The target was a Cro/Cl family transcriptional regulator from Acinetobacter.

Target sequence: MSSKFVTYFRGLDPDEKRALAEKCKTSVRYLTKQATLINTGKEASLFKPSICTAIEVFSSGEITRKELRPDDWSDIWLELVKS

Starting nanobody, numbered sequentially along the chain: DVQLVESGGGLVQPGGSLRLSCAASGFTDSIAAMGWFRQAPGKEREFIGAITALGNYAYYAVSEKGRFTISRDNSKNTLYLQMNSLRPEDTAVYYCAAKDFGGGSFSARERYAYWGQGTLVTVSS

Predicted structure:
């Protein structure tokens, strides 16, 4: 799980965090908890694939699906393997 | 180079509507968002709203109360600001701006690297 996501998420103001959570179909509380776990070096649950896609789209590619799931993205998004 | 050119400003009566356009060119794939700002005489530039580079989310300053709508036509690489229920306090130069990757709030003026020259909107009875 990327520290780049932590920096990105924490840079959003409250309305922007709410908009991201809505796109991910989750809560600001969940995203905040995940960012804290990542930032403190604790094991966070992986974001499920649909959330990874939503983060990439919302961030216009600043945060990518590959960096959100570095160990198994190639098993999920076969179209990315060729690059 | 990134270039932004605003148009559509002019004189409008209170209660009226106006649509501003911002023609964009030279964007890189590291552009995160486009925004609208305005600056009234003697005041600092004020954030109005922004839209993500893909056009899938728009963010608005709380003070706008739903009067303004930001949209983007990616096929024409054009950003729009639709302004309704205009008031004299909306009189300002309106700027289009673009933000690179690198974090920070979409409302933070200092995060926008590219700016147009502005278009004047005057709301007067």
């Amino acid at each position: 799980m990327s520290s780049k996501f932590v920096t990105y998420f924490r840079g959003l103001d409250p309305d922007e965090k709410r908009a991201l959570a809505e796109k991910c179909k989750t809560s600001v509380r969940y995203l905040t908890k995940q960012a804290t776990l990542i930032n403190t070096g604790k094991e966070a649950s992986l974001f499920k694939p649909s959330i990874c896609t939503a983060i990439e789209v919302f961030s216009s590619g600043e945060i990518t699906r590959k960096e959100l799931r570095p160990d198994d993205w190639s098993d999920i998004w076969l179209e990315l393997v060729k690059s | 180079d990134v270039q932004l050119v605003e148009s559509g400003g002019g004189l409008v009566q209170p209660g009226g509507s106006l649509r501003l356009s911002c023609a964009a060119s030279g964007f890189t794939d590291s552009i995160a968002a486009m925004g609208w700002f305005r600056q009234a005489p003697g005041k600092e530039r004020e954030f109005i709203g922004a839209i993500t580079a893909l056009g899938n989310y728009a963010y608005y300053a709380v003070s706008e109360k739903g009067r303004f709508t930001i949209s983007r036509d990616n096929s024409k690489n054009t950003l729009y600001l639709q302004m309704n229920s205009l008031r004299p306090e909306d009189t300002a130069v309106y700027y289009c701006a673009a933000k690179d990757f690198g974090g920070g709030s979409f409302s933070a003026r200092e995060r926008y690297a590219y700016w147009g020259q502005g278009t004047l909107v005057t709301v007067s009875s």

All structures and binding outcomes described here were computational predictions rather than measurements.

## Design 1: A53L

A53L, in CDR2, was predicted to improve binding and gave the first new running best. The starting nanobody could not be placed reliably on the target, whereas this design docked with the Leu53 backbone hydrogen-bonded to target Ser60. Alanine has the same backbone, so leucine may have helped indirectly, by shaping the loop.

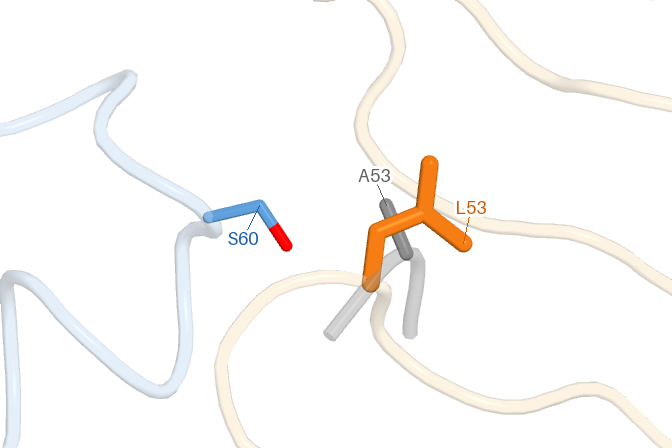
A53L beside target Ser60, with the old side chain in gray, the new one in orange and the target in blue. Only one of the repeated predictions is pictured each time, with dashes for its possible hydrogen bonds; only those that persist from model to model count as bonds in the text.

## Design 2: S105R

In CDR3, S105R was predicted to impair binding severely and was discarded. Binder Ser105 had hydrogen-bonded to target Asp13 and Glu16 and, backbone to backbone, to Gly11. Despite the acidic neighbours, arginine left no credible complex, perhaps because its bulk disturbed this network.

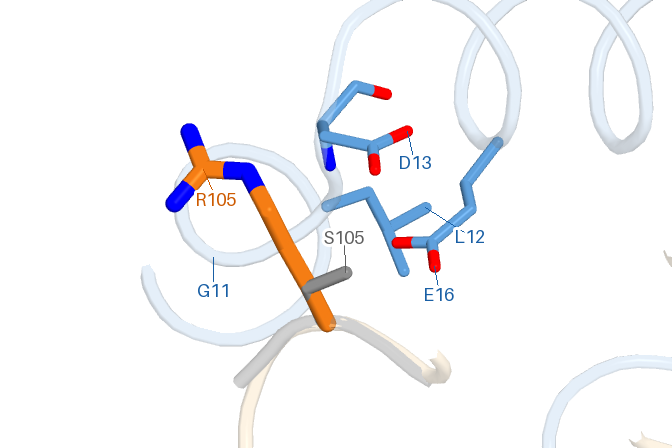
S105R overlaid on the earlier pose, with target Gly11, Leu12, Asp13 and Glu16.

## Design 3: T52R and G55A

Together, T52R and G55A greatly impaired predicted binding, and neither was kept. Binder Thr52 had grazed target Phe58 and Ser60, and binder Gly55 had brushed target Val57. The variant had no dependable placement; crowding was plausible, but neither mutation could be singled out.

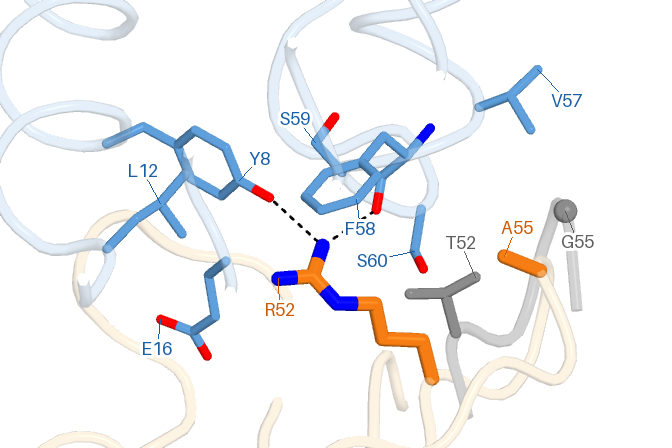
T52R and G55A, with target residues including Val57, Phe58 and Ser60.

## Design 4: L54V and G102R

L54V with G102R was predicted to improve binding, and both were carried forward. Binder Val54 kept leucine's packing and backbone hydrogen bond with target Ser60 but no longer rested on Val57. Binder Arg102 lost glycine's backbone bond to target Glu62.

Elsewhere, binder Thr52 gained a hydrogen bond to the target's Val57 backbone and packing against its Ser60, while framework Val62 met target Asp15. Binder Ser105 lost its bonds to target Gly11 and Asp13, suggesting that the interface had shifted toward CDR2.

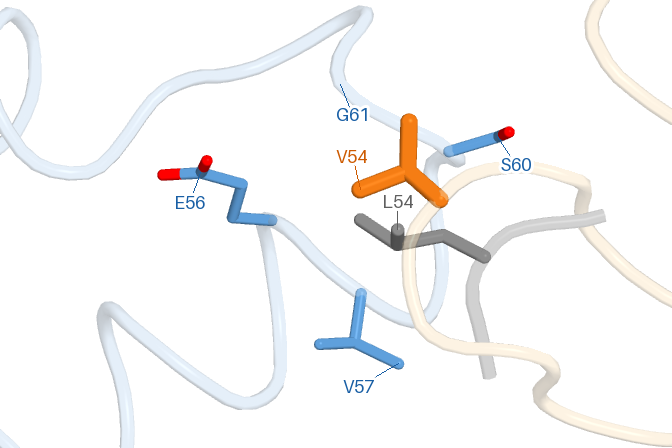
L54V with target Glu56, Val57, Ser60 and Gly61.

## Design 5: Y57H

Y57H was predicted to impair binding sharply, leaving the running best unchanged. Binder Tyr57 had lain against target Lys23 and Phe58, and with histidine the docking became uncertain. The smaller, more polar ring probably covered the lysine's aliphatic stem and the phenyl ring less well.

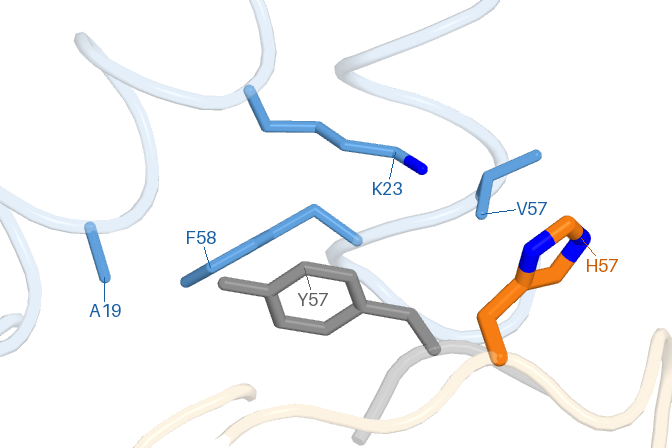
Y57H with target Ala19, Lys23, Val57 and Phe58.

## Design 6: I31T, A33V and S105R

The combination of I31T, A33V and S105R improved predicted binding and became the running best. In CDR1, position 31 still made no persistent contact, while Val33 newly brushed target Ser60. Binder Arg105 leaned on target Asp13, replacing serine's hydrogen bond to Glu16, and binder Ser107 lost its bonds to both.

Arginine may have been tolerated this time because Ser105 had already lost part of its network, or because of the accompanying mutations. The contacts did not clearly explain the gain.

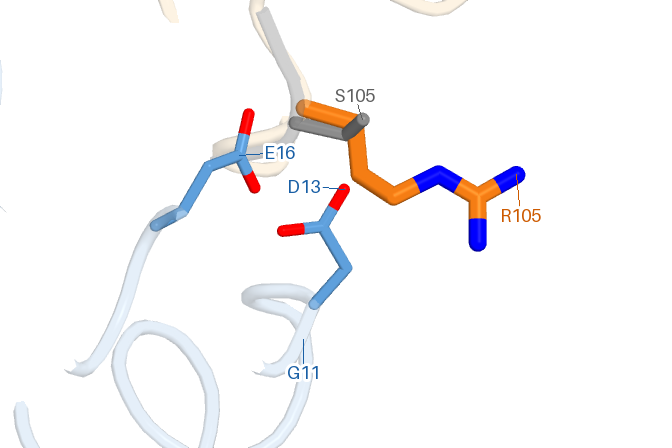
S105R with target Gly11, Asp13 and Glu16.

## Design 7: F101N

F101N was predicted to improve binding and was retained. Binder Phe101 had rested against target Glu62, whereas Asn101 made no lasting contact, and binder Arg105 gained a backbone hydrogen bond to target Glu16. Removing a large hydrophobic ring from beside a carboxylate may have let CDR3 settle more favorably.

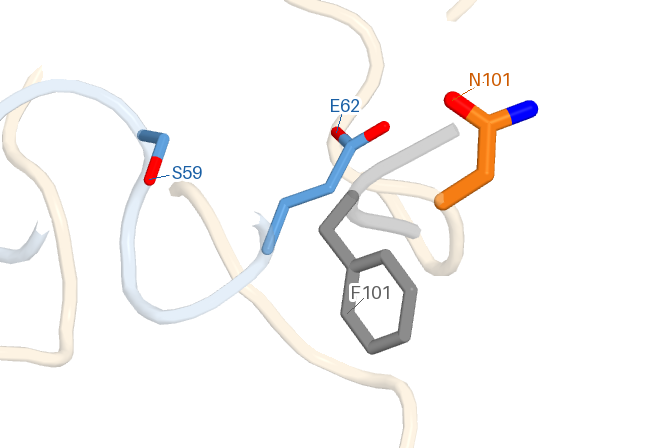
F101N with target Ser59 and Glu62.

## Design 8: V54H and R105Q

Pairing V54H with R105Q strongly impaired predicted binding, so both were dropped. Binder His54 lost valine's packing and backbone bond with target Ser60. Binder Gln105 only skimmed target Gly11, Leu12 and Glu16, without arginine's backbone bond to the last. Either loss could have been responsible.

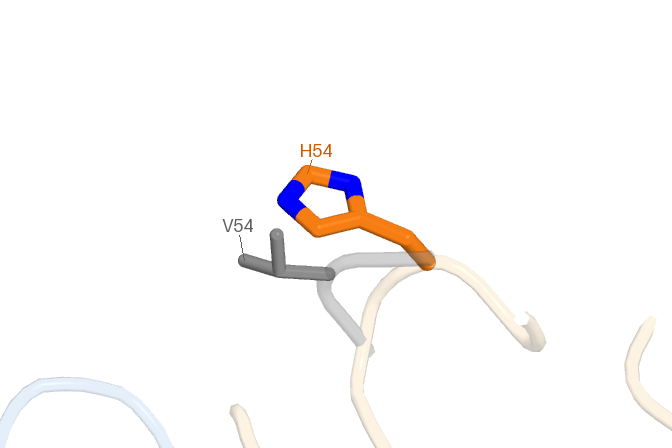
V54H with the old binder overlaid on the new pose and no target residue near enough to draw.

## Design 9: T52I, G55N and Y57R

T52I, G55N and Y57R were jointly predicted to impair binding greatly and were set aside. No reliable complex formed. Isoleucine lacked the hydroxyl with which binder Thr52 probably bonded to the target's Val57 backbone, asparagine added bulk near that same valine, and arginine replaced the ring against target Lys23 and Phe58 with a positive charge. Any of these could have contributed.

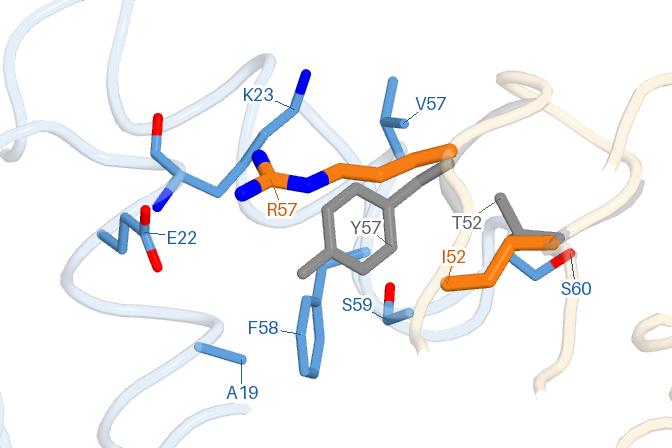
Y57R and T52I overlaid on the earlier pose, with target residues including Lys23, Val57, Phe58 and Ser60.

## Design 10: A32Y and F106G

With A32Y and F106G, predicted binding was heavily impaired, and the running best stood. Binder Ala32 had made a backbone bond to target Ser60, while binder Phe106 had made one to target Glu16 and nestled against Glu16 and Phe58. The variant had no convincing pose, possibly because tyrosine crowded CDR1 or glycine left a cavity and loosened CDR3.

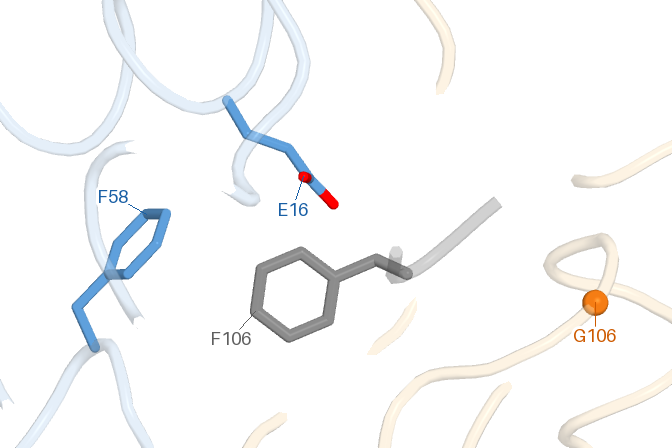
F106G overlaid on the earlier pose, with target Glu16 and Phe58.

## Design 11: L53S

L53S was predicted to impair binding severely and was rejected. Binder Leu53 had bonded to target Ser60 through its backbone, yet serine left the docking unresolved. Since alanine had done likewise in the starting nanobody, a large hydrophobic side chain probably supported the loop here.

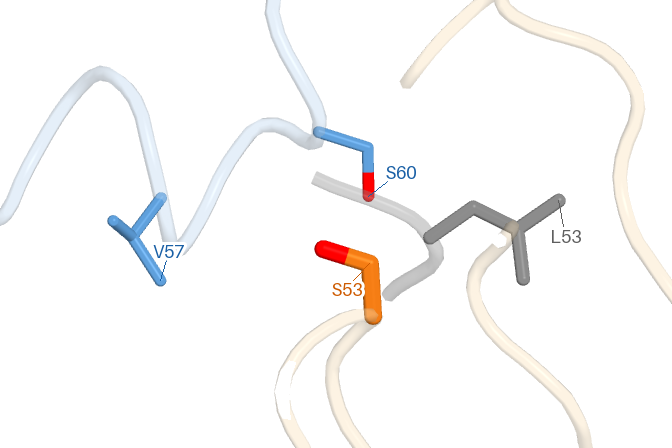
L53S with target Val57 and Ser60.

## Design 12: G55V, R102P and G104I

Combining G55V, R102P and G104I greatly impaired predicted binding, and none was kept. The replaced binder residues had made only glancing contacts: Gly55 with target Val57, Arg102 with target Glu62, and Gly104 with target Tyr8, Leu12 and Glu16. The variant could not be placed reliably, perhaps because proline and the branched side chains restricted the loops.

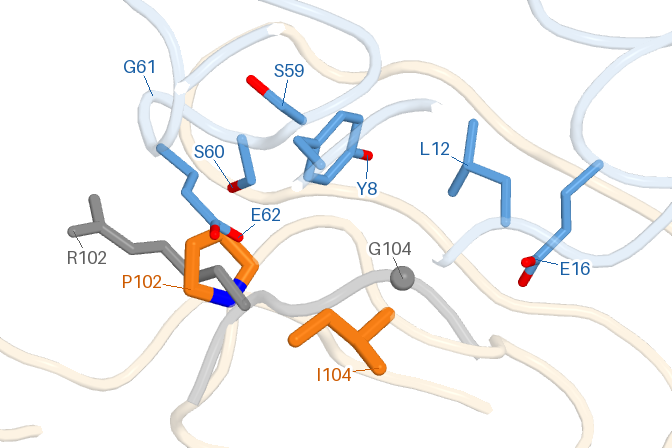
G104I and R102P overlaid on the earlier pose, with target residues including Tyr8, Leu12, Glu16 and Glu62.

## Design 13: G55P

On its own, G55P was predicted to impair binding sharply and was discarded. Binder Gly55 had only brushed target Val57, but proline left no trustworthy pose. Every design replacing this glycine fared badly, suggesting a turn that needed its conformational freedom, although only proline was tested alone.

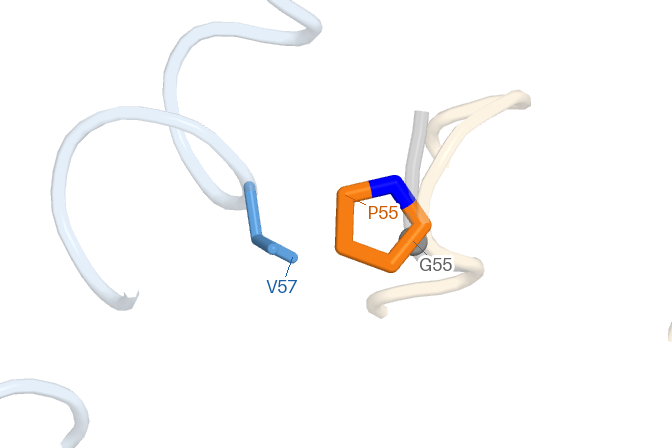
G55P overlaid on the earlier pose, with target Val57.

## Design 14: G103M

G103M strongly impaired predicted binding and was not adopted. The backbone of binder Gly103 had hydrogen-bonded to target Glu62, whereas methionine gave no well-defined complex. So close an approach of the main chain may have left no room for a long side chain.

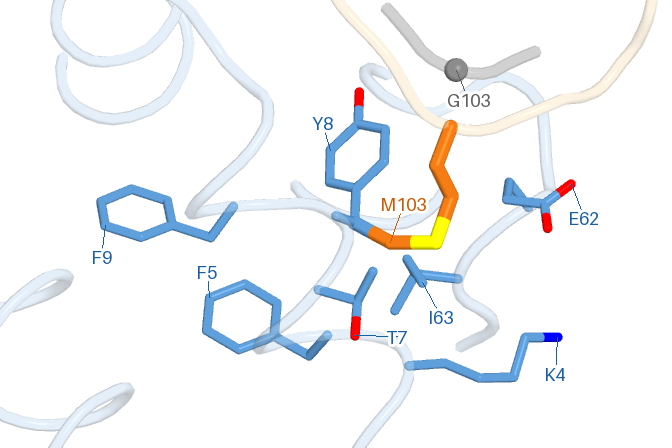
G103M with target residues including Phe5, Tyr8, Glu62 and Ile63.

## Design 15: R102G

The reversion R102G was predicted to leave binding essentially unchanged, and the running best kept arginine. Binder Gly102 replaced a marginal contact with target Glu62 by a backbone hydrogen bond, and binder Gly103 gained backbone bonds to target Tyr8 and Ser59. The extra bonds brought no evident benefit, possibly being offset by greater flexibility.

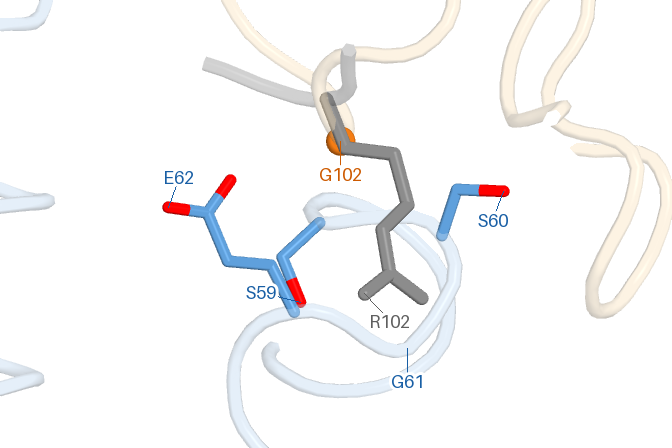
R102G with target Ser59, Ser60, Gly61 and Glu62.

## Design 16: V54L

The reversion V54L was predicted to impair binding, so valine stayed. Binder Leu54 preserved the packing and backbone bond with target Ser60 and also reached Glu56, so lost contacts did not explain the decline. Compact valine may simply have fitted better. Together with design 15, this suggested that L54V had driven the gain in design 4.

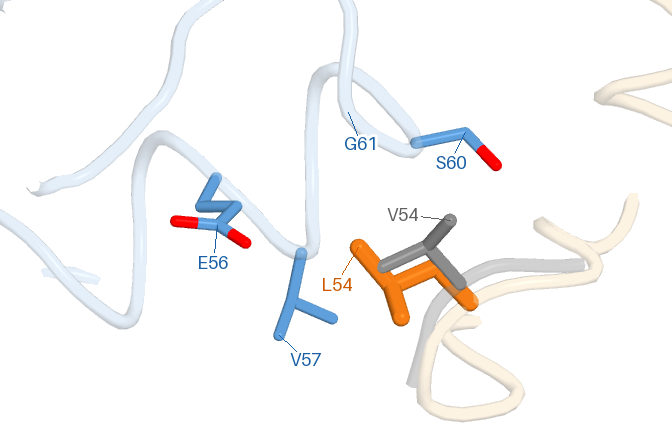
V54L with target Glu56, Val57, Ser60 and Gly61.

## The best design and what the predictions favored

Design 7 was the best overall, with predicted binding far better than at the start and a confidently modelled interface. It carried I31T, A33V, A53L, L54V, F101N, G102R and S105R.

Final sequence: DVQLVESGGGLVQPGGSLRLSCAASGFTDSTAVMGWFRQAPGKEREFIGAITLVGNYAYYAVSEKGRFTISRDNSKNTLYLQMNSLRPEDTAVYYCAAKDNRGGRFSARERYAYWGQGTLVTVSS

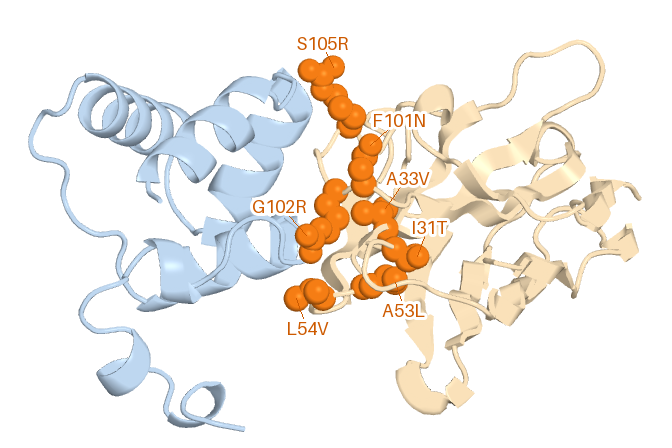
The final complex, with the target in pale blue, the binder in pale orange and side chains differing from the start as orange spheres.

The predictions favored a binder that surrounded target Ser60 with backbone hydrogen bonds from its positions 32, 53 and 54. In CDR2, they preferred hydrophobic leucine at 53 and compact valine at 54, alongside Thr52 bonding to the target's Val57 backbone. Large aromatics, binder Tyr57 and probably Phe106, suited target Phe58, while binder Tyr59 and Val62 covered the target helix bearing Asp15, Glu16 and Ala19. CDR3 added backbone bonds from Gly103 to target Glu62 and from Arg105 and Phe106 to target Glu16.

Binder position 101 favored small, polar asparagine over phenylalanine, 102 accepted arginine or glycine, and arginine at 105 depended on context. The predictions argued against shrinking Leu53 or the aromatics at 57 and 106, enlarging Val54, or replacing Gly55 or Gly103.